# Antibody mutations against a Mucilaginibacter DUF4890 protein

A lone glutamate sits among leucines on a mostly helical patch of the target, a DUF4890 domain-containing protein from Mucilaginibacter. All structures and binding outcomes here are computer predictions, not measurements.

Target: MKKVLMMIAFIAGLGLFARAQEKAKATPALRAAKQTKVLAKQLNLTNSQITQVNAVLLEQGKGLDSLKALKGTNDKKEQHYAHKLIRDNAQSKLEAILTPDQKTKYTAFVDAQRERKMARKKIEPAPAPKN

Starting antibody Fv: VH: EVQLVESGGGLVKPGGSLRLSCAASGFPINIIFMNWVRQAPGKGLEWVGRIGSSYNGSPTDYAAPVKGRFTISRDDSKNTLYLQMNSLKSEDTAVYYCTTGSFGRSSGGPARYWGQGTLVTVSS VL: QSVLTQPPSVSGAPGQRVTISCTGSSSNIGAGNKVYWYQQLPGTAPKLIIYGNDKRLSGVPDRFSASKSGPSASLAITGLQAEDEADYYCQSADSSLNYGLVFGTGTKVTVL

Backbone model:
């Protein structure tokens, strides 16, 4: 029973992360909580850092969801630019919360995830509007 | 659904001040450029100014006739856009609309969503 | 100071085609900036009908069409109906205004 639950929990950990991303698309708060839990483990975050990281990821999730509600009349370059601004703002705020050692681990984690995204999706970064 | 509701219009004497509000629902107003557009009675549409998203640093731009007299701001906690109008002139008499805009400057629009407008009358 | 020039009015009988010109300059439409069209029914706020030069917003009848060529744009209404009687505005961005919005002078469409 324990070994089967640990196998299910280990496999469900990886599947739970993928399922958490699918369920996290349902609400920004749920996504932020699950992403914070992953980063807390990967980076050994303090309780104060966990609170701050959750707030940043919640803001990002709300921003990204709101862009979907406003789609339909803006061109693709505008939409890609807006996504980049929101993600870059969140990354900057996260890096300000982290210690130098945590930032090194975070950068490696982000780079690994970005490489998987680029291999799966051929999304060209939107050029910045003149502003 | 996206909604915009203007308020604060009324009668004011030349040289006076007035503050308009635009309450937004269905989206956070800080993620997109927001415009003020006015229409004098029986006249065409005239752009007044805009405020950009907080992700762009909330830049403001104003049309020449109002620059230095009008100030656009927003309160993200109330999801409300403001137009502070000072040193009002008779030529400022118009219906004032708030609109959504683009995510960056270079597209220059569209104004997809409009409020119903609020009338400002500047008269002695 | 930048303005897009439209004829003050156009008219047509029911079923006819009318066109509305919109002439800009090298700092707005001529710079390649997008053109948008708005319909304003009497006593109401303007409503976006055309975006991205030629794309109809959902729910806009296909008798409305638009195009852009050089510094100019055009809105066409075919099969003119009484409900099309309104003011129509084009709009673009002007590079000299830091891409601020510039509206056309407006065209009243009258259905005879």
């Amino acid at each position: 029973m324990k070994k089967v639950l640990m196998m299910i929990a280990f496999i469900a950990g990886l599947g739970l992360f993928a399922r958490a991303q699918e369920k996290a698309k349902a609400t920004p708060a749920l996504r932020a909580a699950k992403q914070t839990k992953v980063l807390a483990k990967q980076l050994n975050l303090t309780n104060s850092q966990i609170t701050q990281v959750n707030a940043v990821l919640l803001e990002q999730g709300k921003g990204l969801d709101s862009l979907k509600a406003l789609k339909g009349t803006n061109d693709k370059k505008e939409q890609h630019y807006a996504h980049k601004l929101i993600r870059d703002n969140a990354q900057s705020k996260l890096e300000a919360i982290l210690t130098p050692d945590q930032k090194t681990k975070y950068t490696a984690f982000v780079d690994a995830q970005r490489e998987r995204k680029m291999a799966r999706k051929k999304i060209e970064p939107a050029p910045a509007p003149k502003n | 659904e996206v909604q915009l509701v203007e308020s604060g219009g009324g009668l004011v004497k030349p040289g006076g001040s007035l503050r308009l509000s635009c309450a937004a629902s269905g989206f956070p107003i800080n993620i997109i450029f927001m415009n003020w557009v006015r229409q004098a009675p029986g006249k065409g549409l005239e752009w007044v100014g805009r405020i950009g998203s907080s992700y762009n640093g909330s830049p403001t731009d104003y049309a020449a006739p109002v620059k230095g007299r009008f100030t656009i701001s927003r309160d993200d906690s109330k999801n409300t856009l403001y137009l502070q109008m000072n040193s009002l002139k008779s030529e400022d008499t118009a219906v004032y609309y708030c609109t959504t805009g683009s995510f960056g400057r270079s597209s220059g629009g569209p104004a997809r969503y409009w409020g119903q407008g609020t009338l400002v009358t500047v008269s002695s | 100071q930048s303005v897009l020039t439209q004829p003050p009015s156009v008219s047509g009988a029911p079923g006819q085609r009318v066109t509305i010109s919109c002439t800009g300059s090298s700092s707005n439409i001529g710079a390649g900036n997008k053109v948008y069209w708005y319909q304003q029914l009497p006593g109401t706020a303007p409503k976006l009908i055309i975006y991205g030069n030629d794309k109809r917003l959902s729910g806009v009848p296909d008798r409305f069409s638009a195009s852009k060529s050089g510094p100019s744009a055009s809105l066409a209404i075919t099969g003119l109906q009484a409900e099309d009687e309104a003011d129509y505005y084009c709009q673009s961005a002007d590079s000299s205004l830091n891409y601020g919005l510039v509206f056309g002078t407006g065209t009243k469409v009258t259905v005879l």

Numbering is sequential along each chain. Binder residues are marked heavy or light; all others belong to the target.

Initially, CDR-H3 meets that glutamate, E78, with heavy F103 also resting against L67, L70 and A82. CDR-H1 covers S66 and L70, while CDR-H2 reaches Y81, L85, I86 and N89.

## Candidate 1

What do heavy G104N and R112G do to the starting design?

They are predicted to improve binding greatly and become the running best. Heavy N104 keeps the backbone hydrogen bond to E78 and adds a side chain against Y81, which heavy F103 now also touches. Heavy G112 only grazes T73. Covering Y81 plausibly helps, though neither mutation is tested alone.

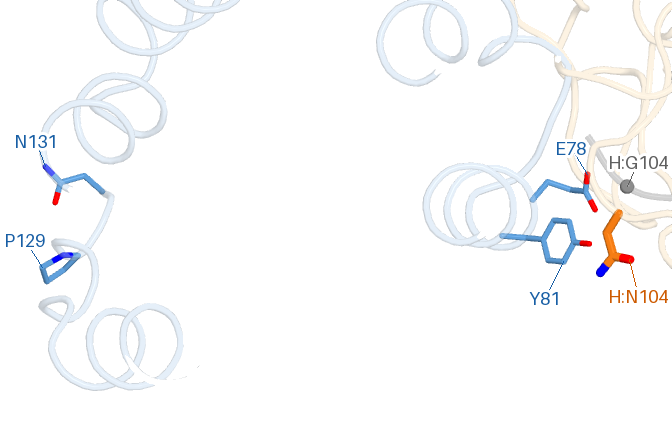
Heavy G104N near E78 and Y81, with the old side chain gray, the new one orange and target residues blue. Dashes in these pictures mark polar contacts in a single prediction; a bond that most other predictions lack is treated as absent in the text.

## Candidate 2

How do heavy F33Y, Y55F, N104R and S107R fare?

The set is predicted to impair binding and is dropped. Heavy F55 retains the tyrosine's contacts, and heavy position 33 still has no stable partner. Both arginines give up hydrogen bonds to E78, which may outweigh their attraction to its negative charge.

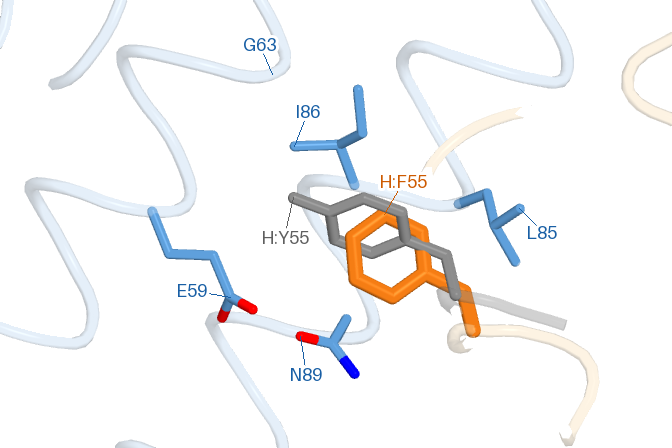
Heavy Y55F beside L85, I86 and N89.

## Candidate 3

What follows from heavy G26W, Y55S, F103Y and S107H?

Binding is predicted to be severely impaired, so the running best stands. The replaced residues brush A69, cover the L85 patch, lie between the helices and hydrogen-bond to E78, respectively. The candidate cannot be placed reliably, leaving the cause unknown.

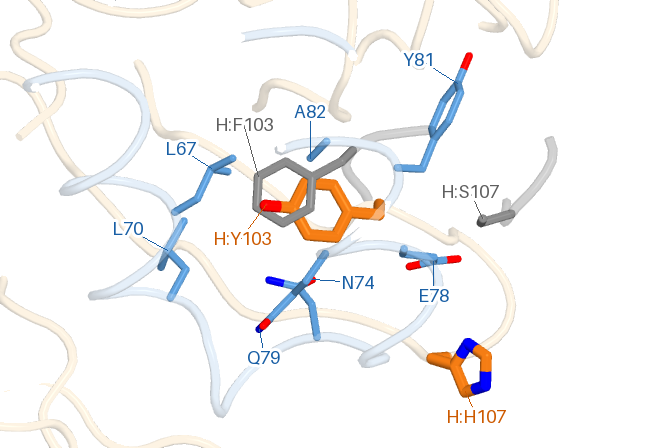
Heavy F103Y and S107H with L67, L70, E78 and Y81.

## Candidate 4

What about heavy N56L, F103Y and G112R with light Y51M?

Together they are predicted to improve binding, and all are carried forward. Heavy L56 trades a hydrogen bond to Y81 for hydrophobic contact with L85. Heavy Y103 additionally reaches Q79, heavy R112 leans on T73, and light M51, in the framework, meets N74 where tyrosine meets D75. The heavy G101 backbone also gains a hydrogen bond to N74. No single mutation can take the credit.

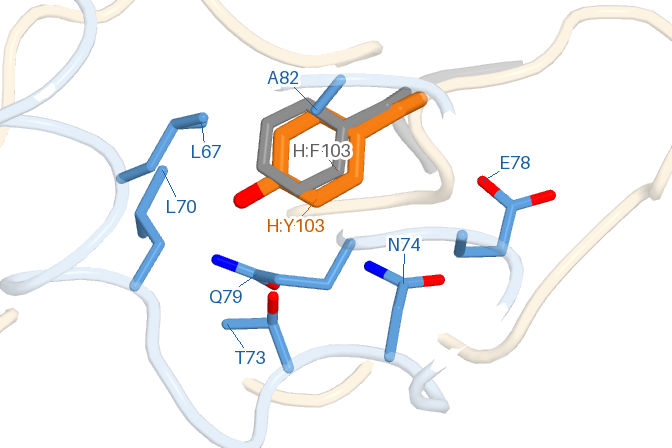
Heavy F103Y among L67, L70, N74, E78, Q79 and A82.

## Candidate 5

Where do heavy Y103L and P110L lead?

They are predicted to impair binding sharply and are discarded. Heavy Y103 spans both helices, whereas heavy P110 only skims T73 and N74. Losing the broad ring seems the likelier cause, but no dependable structure emerges to check this.

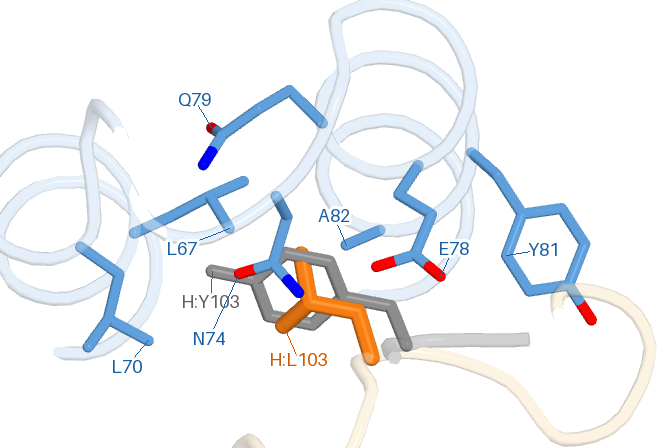
Heavy Y103L with L67, L70, E78 and A82.

## Candidate 6

How does the design respond to heavy L56I and Y103K?

Predicted binding is greatly impaired, and neither is kept. The first mutation reshapes a hydrophobic neighbor of L85; the second puts a flexible, charged chain where a ring meets leucines. The lysine is the more natural suspect, although the new binding arrangement is uncertain.

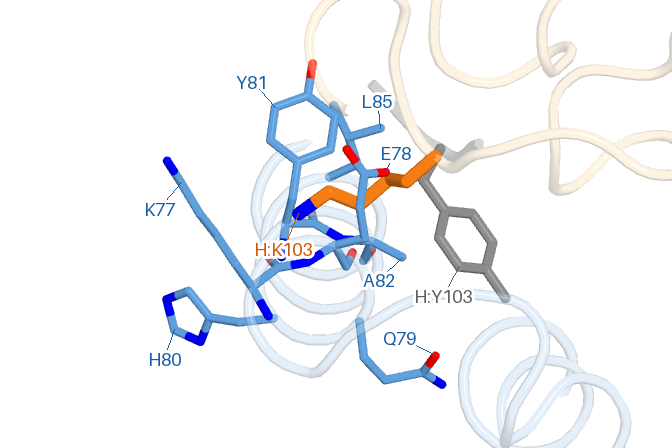
Heavy Y103K laid onto the earlier design's pose, near E78, Q79, Y81 and A82.

## Candidate 7

What happens with heavy S107D and Y113M?

The pair is predicted to impair binding strongly and is set aside. Heavy D107 replaces a hydrogen bond to E78 with a nearby negative charge, and heavy N104 loses its bond to E78 too. Heavy M113 lets go of T73. Disruption around the glutamate probably contributes.

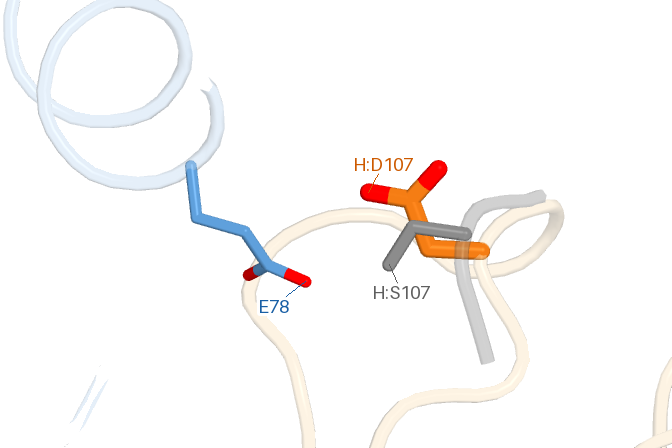
Heavy S107D next to E78.

## Candidate 8

What comes of heavy F27V, I31Y, G101T and G109R?

A large impairment of binding is predicted, leaving the running best in place. Beforehand, heavy F27 and I31 cover L70, heavy G101 bonds to N74, and heavy G109 brushes it. Replacing glycines may strain CDR-H3, but without a trustworthy pose this remains a guess.

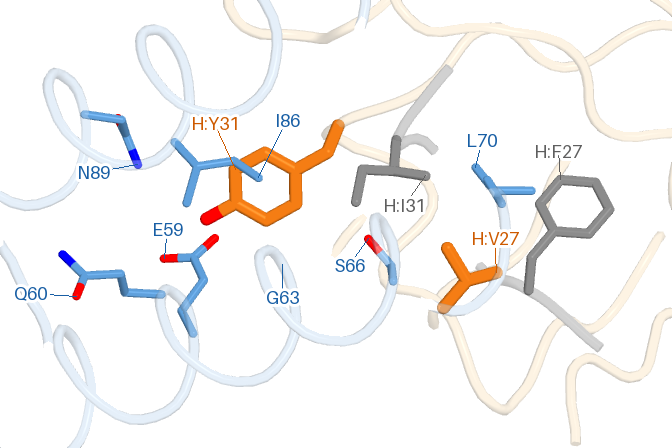
Heavy I31Y and F27V with G63, S66 and L70.

## Candidate 9

How do heavy Y55V and Y103F compare with the running best?

They are predicted to impair binding and are not adopted. The shorter heavy V55 still touches L85 and N89 but misses I86, while heavy F103, lacking the hydroxyl, loses Q79. Reduced reach at either position could be responsible.

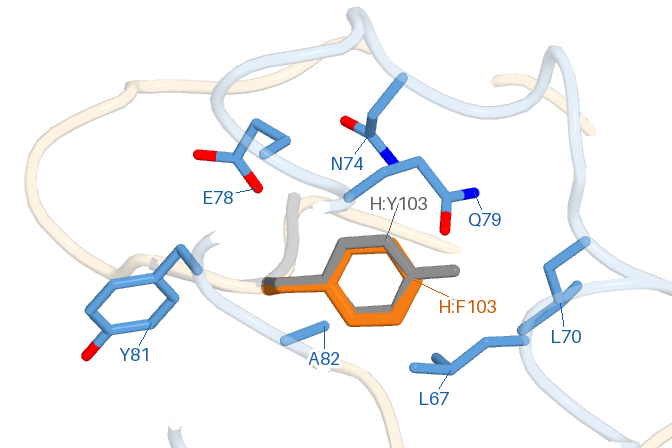
Heavy Y103F near L67, L70, E78 and Q79.

## Candidate 10

What does heavy P28L do alone?

It is predicted to improve binding and joins the running best. The leucine keeps proline's contact with S66, extends to K62 and adds a backbone hydrogen bond to S66. Unlike proline, it has a backbone NH to donate, which together with its longer reach may explain the gain.

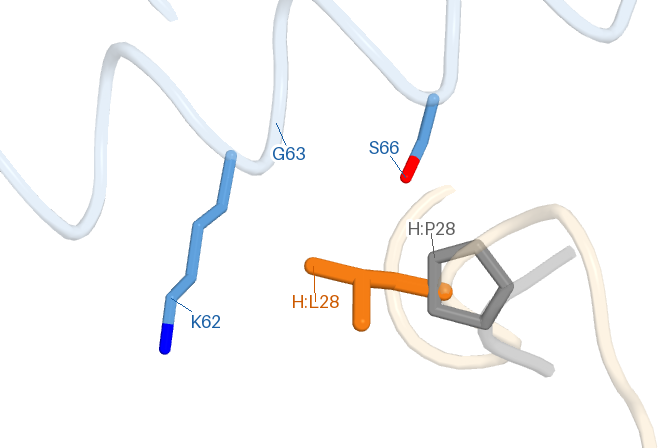
Heavy P28L beside K62, G63 and S66.

## Candidate 11

And heavy F27S, next door?

This mutation is predicted to impair binding, so phenylalanine stays. Serine still touches L70 and adds a hydrogen bond to the S66 backbone. That bond apparently cannot replace a large nonpolar surface against the leucine.

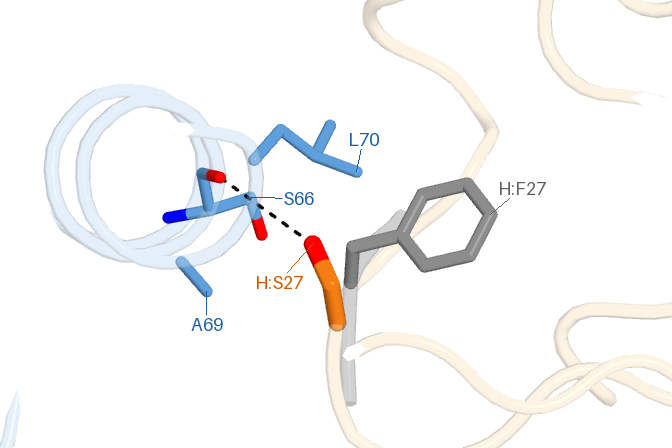
Heavy F27S with S66, A69 and L70.

## Candidate 12

What is the effect of heavy N104E and R112N?

Predicted binding is about the same, and the running best is retained. Heavy E104 preserves the backbone bond to E78 and the contact with Y81, despite bringing like charges close. Heavy N112 still meets T73. Those preserved contacts may matter more here than charge.

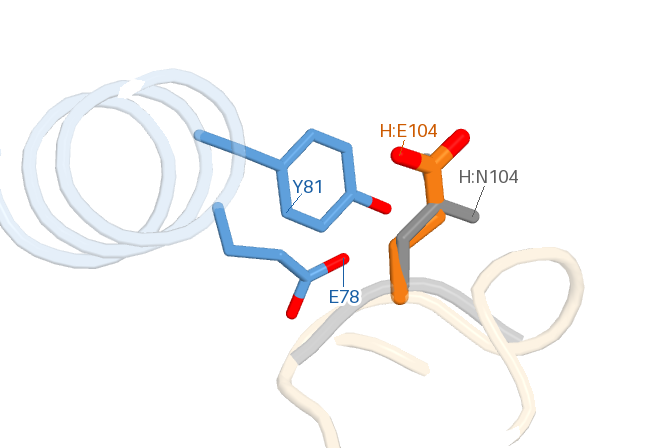
Heavy N104E alongside E78 and Y81.

## Candidate 13

How does heavy R112A turn out?

It leaves predicted binding essentially unchanged and is not carried forward. Alanine touches T73 as arginine does, suggesting that the long, charged side chain adds little.

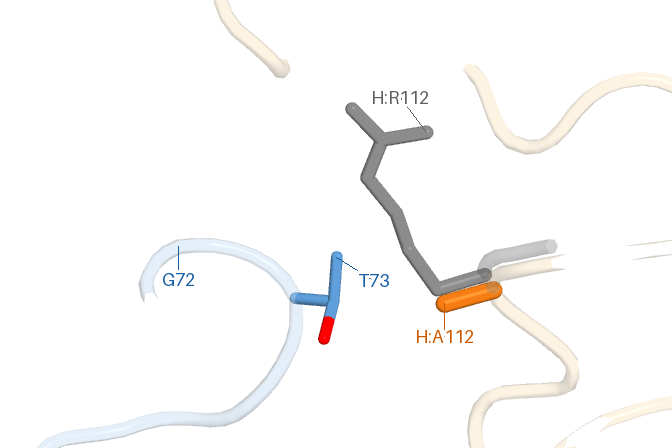
Heavy R112A by G72 and T73.

## Candidate 14

What does heavy L56V bring?

No appreciable change in binding is predicted, so leucine remains. Both side chains rest against L85, where the smaller hydrophobic group seems sufficient.

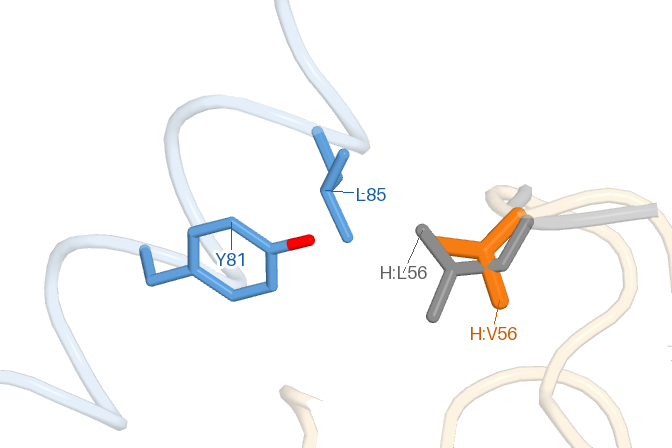
Heavy L56V near Y81 and L85.

## Candidate 15

What results from heavy F27L and G101L?

They are predicted to impair binding severely and are rejected. Heavy L27 only grazes L70, and heavy L101 loses glycine's bond to N74. Heavy Y103 and N104 both lose their backbone bonds to E78, suggesting a displaced CDR-H3, though either mutation could contribute.

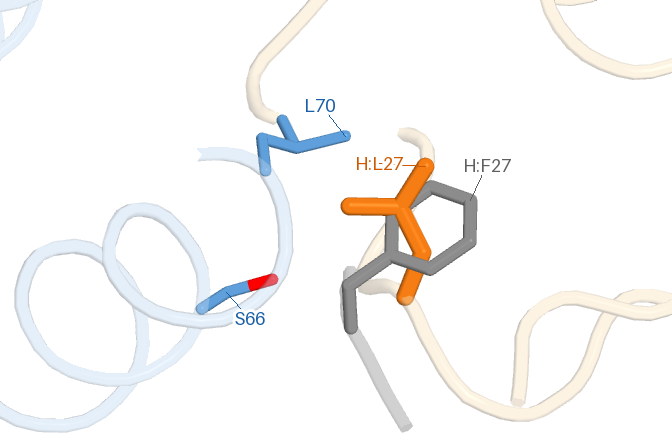
Heavy F27L facing S66 and L70.

## What does this target want from a binder?

Candidate 10 is the best overall, with greatly improved predicted binding over the start. It carries heavy P28L, N56L, F103Y and G104N, plus light Y51M.

Final design: VH: EVQLVESGGGLVKPGGSLRLSCAASGFLINIIFMNWVRQAPGKGLEWVGRIGSSYLGSPTDYAAPVKGRFTISRDDSKNTLYLQMNSLKSEDTAVYYCTTGSYNRSSGGPARYWGQGTLVTVSS VL: QSVLTQPPSVSGAPGQRVTISCTGSSSNIGAGNKVYWYQQLPGTAPKLIIMGNDKRLSGVPDRFSASKSGPSASLAITGLQAEDEADYYCQSADSSLNYGLVFGTGTKVTVL

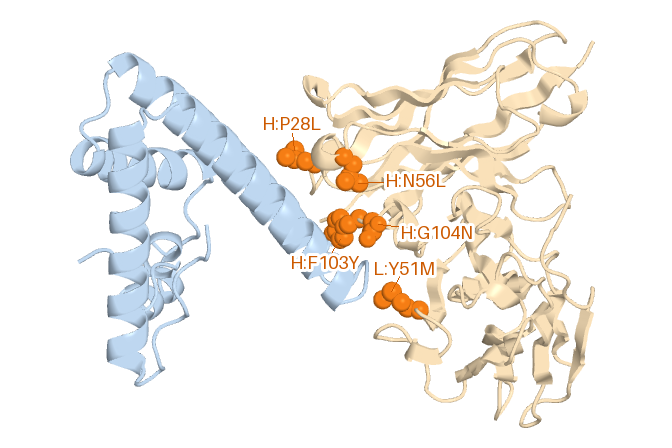
The final complex, with the target pale blue, the binder pale orange and side chains that differ from the start as orange spheres.

The predictions favor an aromatic ring at heavy 103, against L67 and A82, within a CDR-H3 that hydrogen-bonds to E78 through its backbone and heavy S107. They also favor glycine at heavy 101 beside N74, and a residue at heavy 104 that reaches Y81 while preserving the backbone bond.

On the flanks, they prefer phenylalanine at heavy 27 over L70, leucine at heavy 28 by K62 and S66, tyrosine at heavy 55 across L85, I86 and N89, and leucine or valine at heavy 56. Heavy 112 tolerates varied side chains.

They disfavor serine at heavy 27. On the less certain evidence of combined mutations, they also disfavor removing the ring at heavy 103, enlarging heavy 101, and placing bulk or charge at heavy 107.